Nanobody substitutions against a Lactobacillus intestinalis pyridoxamine 5'-phosphate oxidase family protein

Target sequence: MRKEIPVLTDDLIKEKFLDIIVASFQTMIFATIDDNNHGHSNAADIELRDGEKLVFSTIVNGAFYNRLKKHPYISITGLKGDKTMNSLAFTVNGKVKEVDSSYLNKIYETHPEMKDIDATDPDSSKDTLRPFAIEPIDGQVYY

Starting nanobody: QVQLQESGGGLVQPGGSLRLSCAASGTDAALFFMGWYRQAPGKERELVASIFLDDSTKYAESVEGRFTISRDNVKNTLYLQMNSLKPEDTAMYYCRDFIFDSWGQGTQVTVSS

Structure prediction before any mutation:
């Protein structure tokens, strides 16, 4: 029988767990909803941690961007371990907000390789990316 | 980044006991989700035991009741207590950190009369 353990209620566990998301997972599955309350999932990278916030970016005016703007309550999930027999899933539920462009500058400082990608990919630039911050509401580990 | 180092292996007679240790080091060592694997010659590496954040454990059927996984979060050390050892337990034993996908170099356990 799988267990669910809250991990964002104890300050020490919360601090370590948020760091692990950036350091170990980075790529997470985001669950969002559309205007018809239908669920959508996609992968996106958590780029950095700023205090209790997890920061990522996405292309402006895409379907994911528009869902985030209209329906800002999301869940993100990461998976670790052996396939089906020994795995750990963790989930952060939170509210997203588009944040100031200074956060995009922080992303580029943390991930300098994005300047090289921008130079060769017309869809990847500071003009097309928008930063978002996730403010965690709760989270759990499921195994 | 987590580095893992196993110790405690050796030669033991059937029915004997050994305790393996896995010392974890590095700035990210937290032992949140850890396991012991073993690999006998000519066989695939198999999960023997795992331990989760809340100290709950899982065991391979072949070792349940004989082996006990535990950890000491102060010493950042994972343990495998192996009792009632059988020749079939002869293998190289490895510890693994599932969060960082880190492996130790292994320690040999040989059960022979």
């Amino acid at each position: 029988m799988r267990k669910e353990i809250p991990v964002l209620t104890d300050d020490l566990i919360k601090e370590k767990f948020l760091d692990i998301i950036v350091a170990s997972f980075q790529t997470m599955i985001f669950a969002t909803i559309d205007d018809n309350n239908h669920g959508h999932s996609n992968a996106a990278d958590i780029e950095l941690r700023d205090g209790e916030k997890l920061v990522f970016s996405t292309i402006v005016n895409g379907a994911f961007y528009n869902r985030l703007k209209k329906h800002p309550y999301i869940s993100i999930t990461g998976l670790k371990g052996d396939k089906t027999m020994n795995s750990l899933a963790f989930t952060v539920n939170g509210k997203v907000k588009e944040v100031d462009s200074s956060y995009l500058n922080k992303i580029y400082e943390t991930h300098p390789e994005m300047k090289d990608i921008d130079a060769t990919d017309p869809d990847s630039s500071k003009d097309t990316l928008r930063p978002f911050a996730i403010e965690p509401i709760d989270g759990q580990v499921y195994y | 980044q987590v580095q893992l180092q196993e110790s405690g292996g050796g030669l033991v007679q059937p029915g004997g006991s050994l305790r393996l240790s896995c010392a974890a080091s590095g700035t990210d060592a937290a032992l949140f989700f850890m396991g012991w694997y073993r690999q006998a010659p000519g066989k695939e590496r198999e999960l023997v035991a795992s331990i989760f954040l809340d100290d709950s454990t899982k065991y391979a059927e072949s070792v349940e009741g004989r082996f006990t996984i535990s950890r000491d979060n102060v010493k950042n050390t994972l343990y495998l207590q192996m009792n009632s050892l059988k020749p079939e337990d002869t293998a190289m034993y490895y510890c693994r950190d599932f969060i960082f996908d880190s492996w130790g170099q292994g320690t040999q356990v040989t059960v022979s009369s």

The site on this oxidase family protein combined a helical stretch (I13 to S24), strand residues (including K3, I5, K80, L88 and Y143) and a loop containing D82 and N86. The nanobody, numbered sequentially along its chain, approached it with all three complementarity-determining regions (CDRs) and some framework residues. Every structure and binding effect here came from a prediction model, so each is a plausible estimate and none was measured.

Substitutions always refer to the nanobody. Each variant was made from and compared with the reference, the best design up to that point, which was initially the starting nanobody.

1. T27N+F98L was predicted to leave binding about the same. In CDR1, T27 had only grazed target K16, and asparagine found no lasting partner. In CDR3, F98 had rested against target G81 and N86, which the smaller leucine merely brushed. New contacts elsewhere, including hydrogen bonds from nanobody S50 to target Y143, may have compensated. The reference was unchanged.

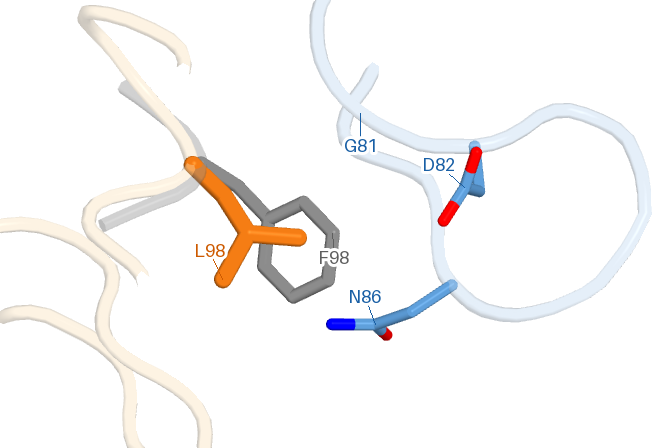
F98L is shown near target G81, D82 and N86, with the old side chain gray, the new one orange and target residues blue. Only one of the repeated predictions is pictured each time, with dashes for its possible hydrogen bonds; the discussion ignores those that don't recur across predictions.

2. F33L+F52W was disfavored by the calculation and was not kept. F33 in CDR1 had covered target G81, N86, S87 and L88, while F52 in CDR2 lay against target Y143. Shrinking one side chain and enlarging the other may have spoiled the fit, but the model could not place the variant reliably, so its contacts were unknown.

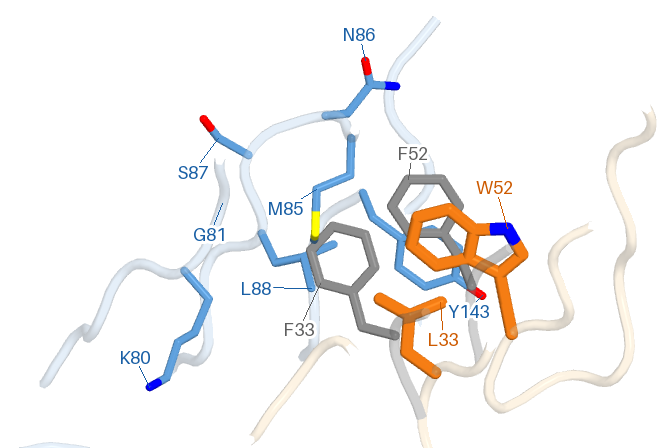
F33L+F52W is shown with target G81, N86, S87, L88 and Y143.

3. L53I+F98H+I99Q was predicted to bind far worse, and the reference stood. L53 in CDR2 had made only glancing contact with target V7. In CDR3, F98 had met target G81 and N86, and I99 had lain against target I20 and K80, hydrogen bonding to K80 through the backbone. No dependable complex emerged. Making two adjacent hydrophobic residues polar was a plausible cause, though neither change was isolated.

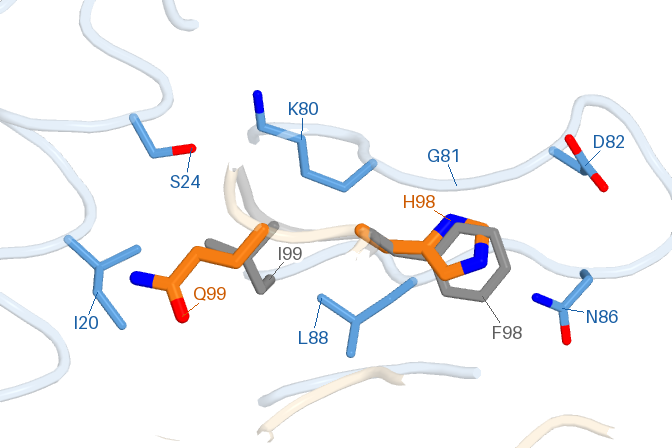
I99Q and F98H, laid onto the reference pose, appear near target I20, K80, G81 and N86.

4. F32D+S56F+F98Y was predicted to boost binding and became the reference. F32 in CDR1 had touched target K16 and I20; aspartate stayed against K16 and added a salt bridge, pairing opposite charges. S56 in CDR2 had hydrogen bonded to target Y143, whereas phenylalanine offered a broad ring to both Y143 and K3. Y98 met target M85 and L88 in place of G81 and N86.

The nanobody also shifted. Its F33 left target N86 and S87 for the hydrophobic F90 and V141, and its framework Y37 traded a hydrogen bond to target D82 for one to the T84 backbone. Credit could not be divided among the three substitutions.

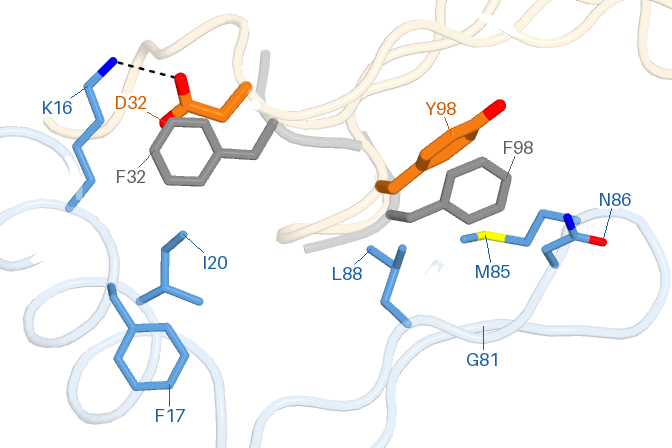
F98Y and F32D are shown with target K16, I20, M85 and L88.

5. D28G+L53F was favored by the calculation and replaced the reference. Position 28 in CDR1 had no persistent target contact before or after. L53 had by now settled against target I13, and the larger phenylalanine reached F17, V141 and Y143 instead. This wider hydrophobic contact may have outweighed the loss of the Y37 hydrogen bond and of the contact between nanobody F52 and target L88, although an indirect effect of glycine remained possible.

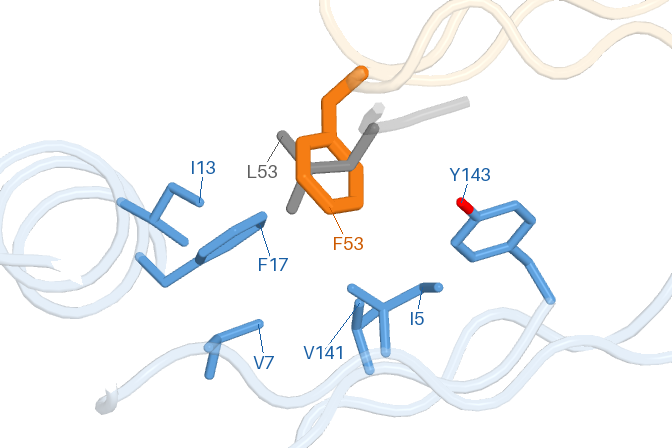
L53F is shown among target I13, F17, V141 and Y143.

6. F33I+I99L+F100W was expected to be a much weaker binder and was set aside. F33 had spanned target F17, L88, F90, V141 and Y143. In CDR3, I99 had met target I20 and F90, and F100 had met A23 and S24. All three replacements were hydrophobic, yet the model found no convincing arrangement, suggesting that shape mattered in at least one of these places.

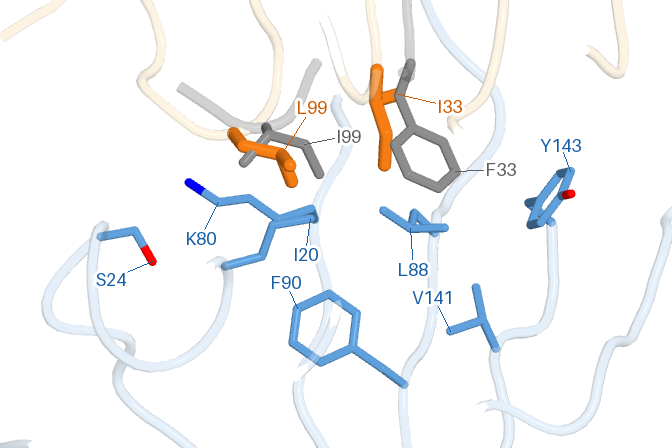
I99L and F33I are shown with target I20, L88, F90, V141 and Y143.

7. G28D+F53L+F56S was strongly disfavored by the calculation, leaving the reference in place. Position 28 still had no stable partner. Leucine at 53 moved from target F17, V141 and Y143 to I13 and K16. Serine at 56 recovered its hydrogen bond to target Y143 but lost the ring's contacts with K3 and Y143, and the nanobody shifted. Since this was variant 4 with serine at 56, the result hinted that the ring was worth more than the hydrogen bond.

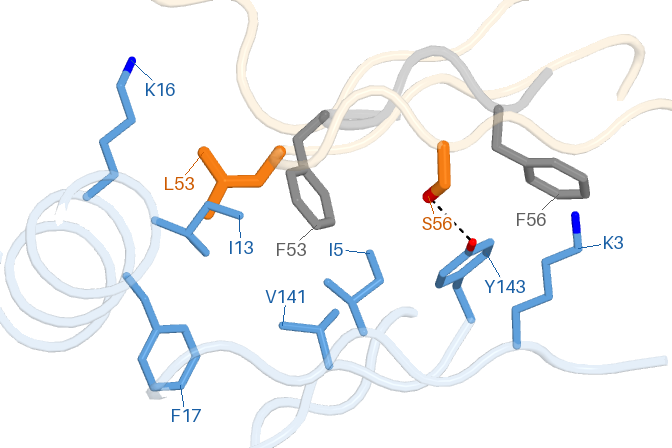
F53L and F56S are shown with target K3, I13, K16, F17, V141 and Y143.

8. Y98R was predicted to diminish binding sharply and was not adopted. Tyrosine had lain against target M85, while arginine touched L88 and hydrogen bonded to the N86 backbone. Meanwhile, nanobody R96 lost its salt bridge to target D82, and nanobody F53 lost contact with target F17 and Y143. A second positive charge near R96 may have unsettled CDR3, costing more than the new hydrogen bond supplied.

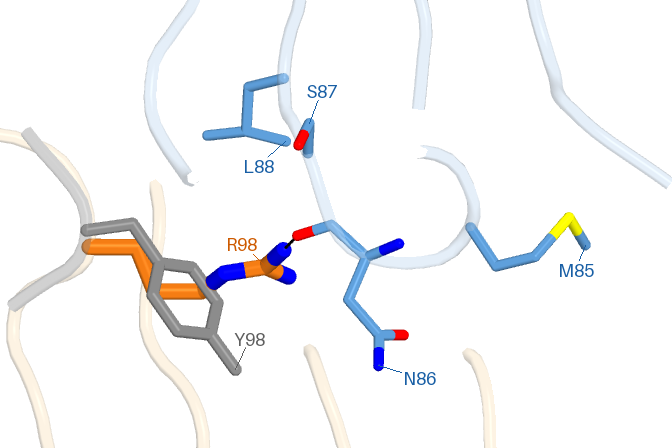
Y98R is shown beside target M85, N86, S87 and L88.

9. D54L was predicted to bind much worse, so aspartate stayed. This CDR2 residue had formed a salt bridge with target K3 and a hydrogen bond with target Y143. Leucine is similar in size, but its side chain can make neither interaction, and the modelled binding mode became uncertain. As a lone substitution, it pointed to those polar contacts as an anchor.

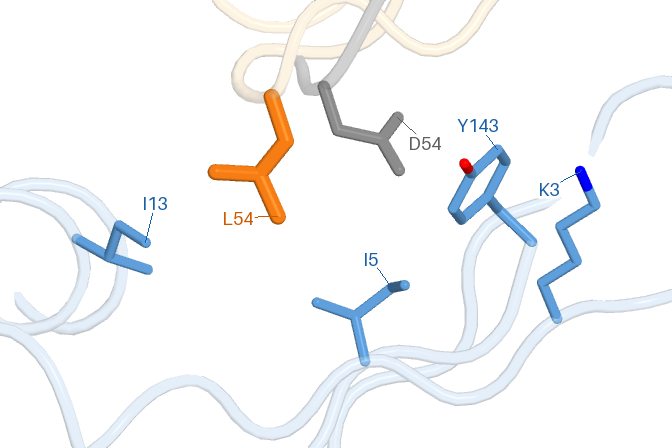
D54L is shown near target K3, I5, I13 and Y143.

10. F53I was expected to be a stronger binder and became the reference. Phenylalanine had reached target F17, V141 and Y143, whereas isoleucine nestled against I5, I13 and K16. Its neighbors gained contacts too: nanobody F33 with target I20, F52 with target L88, and D54 with target I5. The compact, branched side chain probably let them sit closer. Isoleucine had also appeared in variant 3, a reminder that a combination says little about any one member.

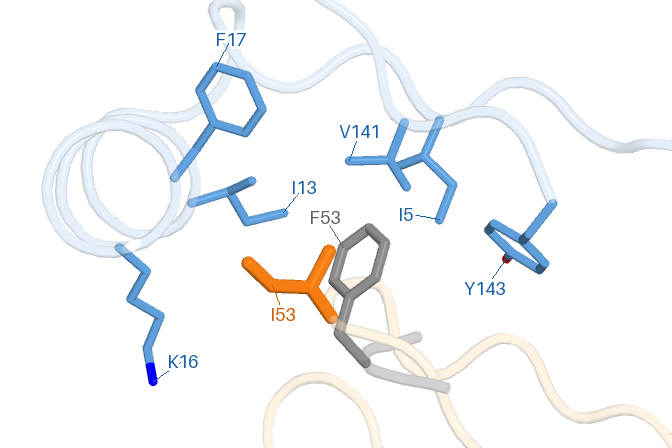
F53I is shown among target I5, I13, K16, F17, V141 and Y143.

11. I53F+F56S+I99L was heavily disfavored by the calculation and was dropped. It altered the residues facing target I5, I13 and K16 (position 53), K3 and Y143 (position 56), and I20 and F90 (position 99). The model could not settle on a complex. Phenylalanine at 53 had been accommodated in variant 5, so suspicion fell mainly on the other two substitutions.

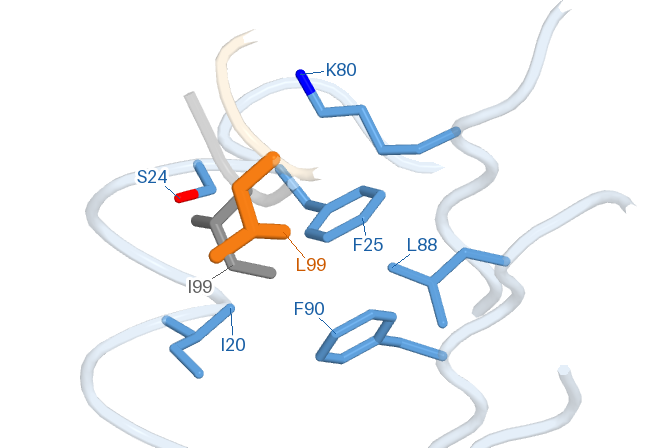
I99L is shown near target I20, S24, K80 and F90.

12. I53K was predicted to diminish binding greatly, and isoleucine was retained. It had sat between target I5, I13 and K16, and the lysine variant yielded no trustworthy structure. A positive charge was presumably a poor match for two hydrophobic side chains and another lysine.

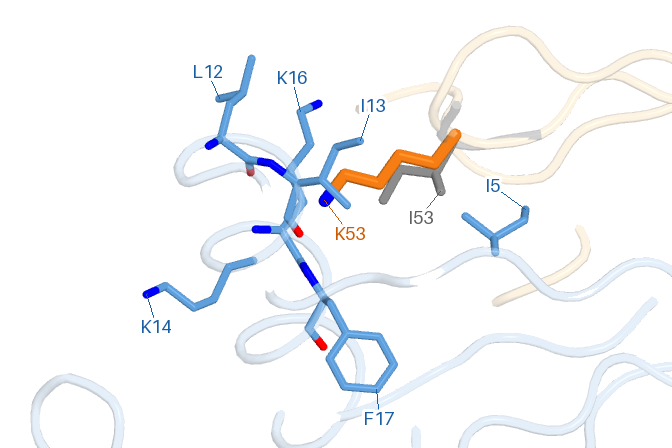
I53K, laid onto the reference pose, appears near target I5, I13, K16 and F17.

13. I53P+Y98W+I99E was expected to be a far weaker binder, and the reference held. Proline constrained the CDR2 backbone near target I5 and I13, tryptophan added bulk where tyrosine had met target M85 and L88, and glutamate replaced the isoleucine facing target I20 and F90 with a charge. Any of these could have been disruptive, and no reliable placement was available to distinguish them.

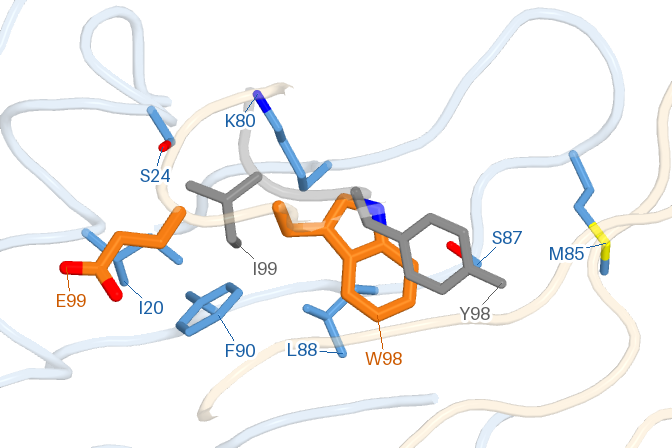
I99E and Y98W are shown with target I20, M85, L88 and F90.

14. F52L+R96K+I99Q was predicted to bind far worse and was not carried forward. F52 had contacted target L88 and Y143, R96 had paired with target D82, and I99 had met target I20 and F90. Lysine preserved the charge but not arginine's hydrogen-bonding geometry, while the other changes removed a ring and added polarity. The complex was too uncertain to apportion the loss.

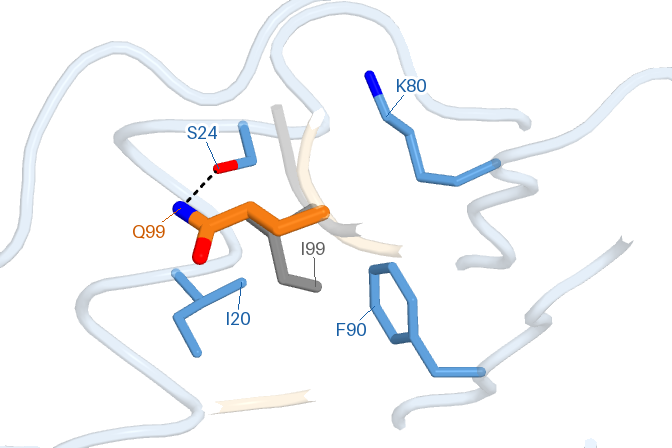
I99Q is shown with target I20, S24, K80 and F90.

15. F52L+R96Y+Y98D was strongly disfavored by the calculation and left the reference unchanged. It removed the rings that had met target L88, Y143 and M85, along with the positive partner of target D82. Aspartate at 98 may also have been repelled by that acidic loop residue, but the model gave no credible arrangement in which to check.

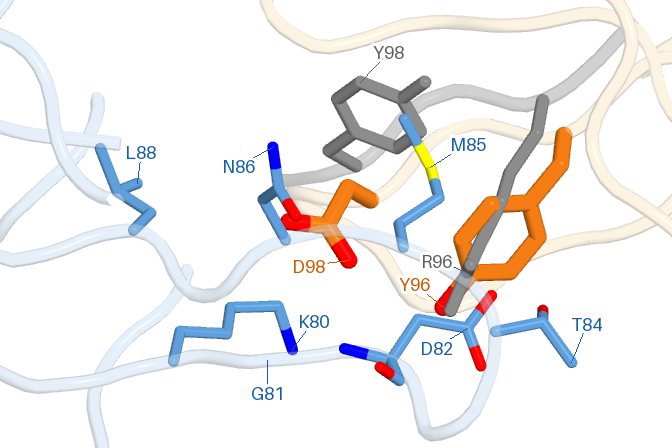
Y98D and R96Y are shown near target D82, T84, M85 and L88.

16. Y98F+F100V was predicted to diminish binding substantially and was not kept. Without its hydroxyl, the ring at 98 left target M85 and L88 for G81. F100 had touched target S24, but the shorter valine held no contact. The nanobody shifted, its F33 losing target I20, F90 and V141 while several contacts of the starting design returned. Tyrosine may have helped hold the newer orientation, though the loss of F100 could also explain the result.

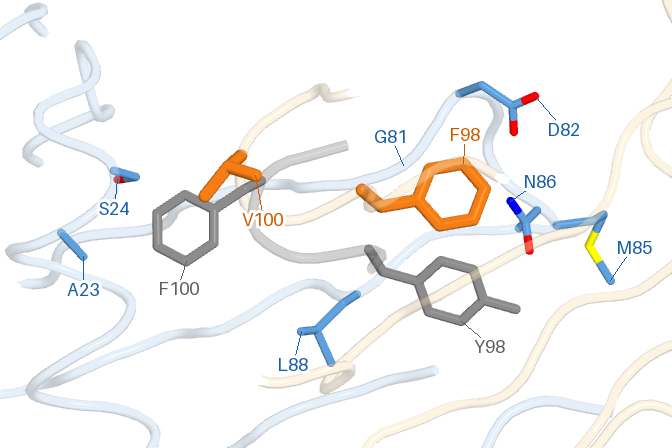
Y98F and F100V are shown with target S24, G81, M85 and L88.

17. R96N was expected to be a much weaker binder, so arginine stayed. The short, neutral asparagine could not reproduce the salt bridge to target D82. It instead hydrogen bonded to target K16, with the nanobody bound in a different way. This single substitution suggested that the R96 salt bridge helped orient the whole interface.

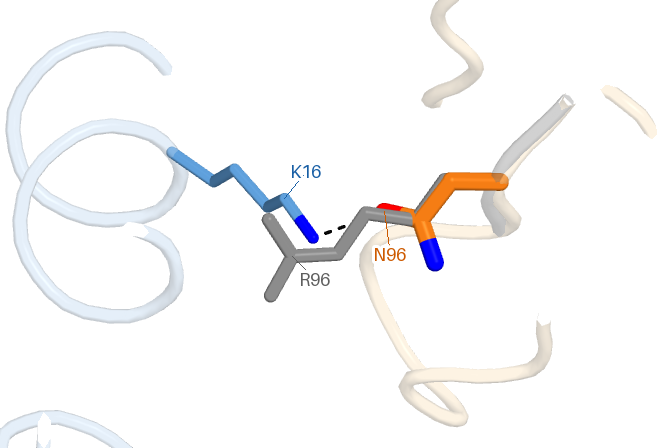
R96N is shown near target K16, with the reference nanobody laid onto the variant's pose.

The best design overall was variant 10, carrying D28G+F32D+L53I+S56F+F98Y relative to the start. It was predicted to bind far better than the starting nanobody, and its interface was modelled with confidence.

Final nanobody: QVQLQESGGGLVQPGGSLRLSCAASGTGAALDFMGWYRQAPGKERELVASIFIDDFTKYAESVEGRFTISRDNVKNTLYLQMNSLKPEDTAMYYCRDYIFDSWGQGTQVTVSS

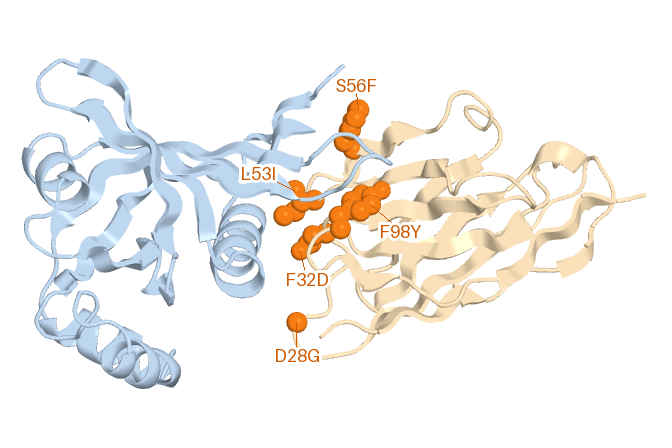
The whole final complex is shown with the target pale blue, the nanobody pale orange and side chains that differ from the start as orange spheres.

Against this target, the predictions favored close-fitting hydrophobic side chains alongside well-placed charges. Single substitutions gave the clearest guidance: aspartate at nanobody position 54 for target K3 and Y143, arginine at 96 for target D82, isoleucine at 53 for target I5 and I13, and tyrosine over arginine at 98, beside target M85 and L88.

Support for the other nanobody positions came only from combined substitutions. These favored aspartate at 32 opposite target K16, phenylalanines at 52 and 56 around target Y143, and phenylalanine at 100 by target S24. They also favored keeping F33 and I99 against the hydrophobic surface around target I20 and F90. The predictions argued against removing the charge at 54 or 96, putting a positive charge at 53 or 98, and assuming that one hydrophobic side chain could stand in for another.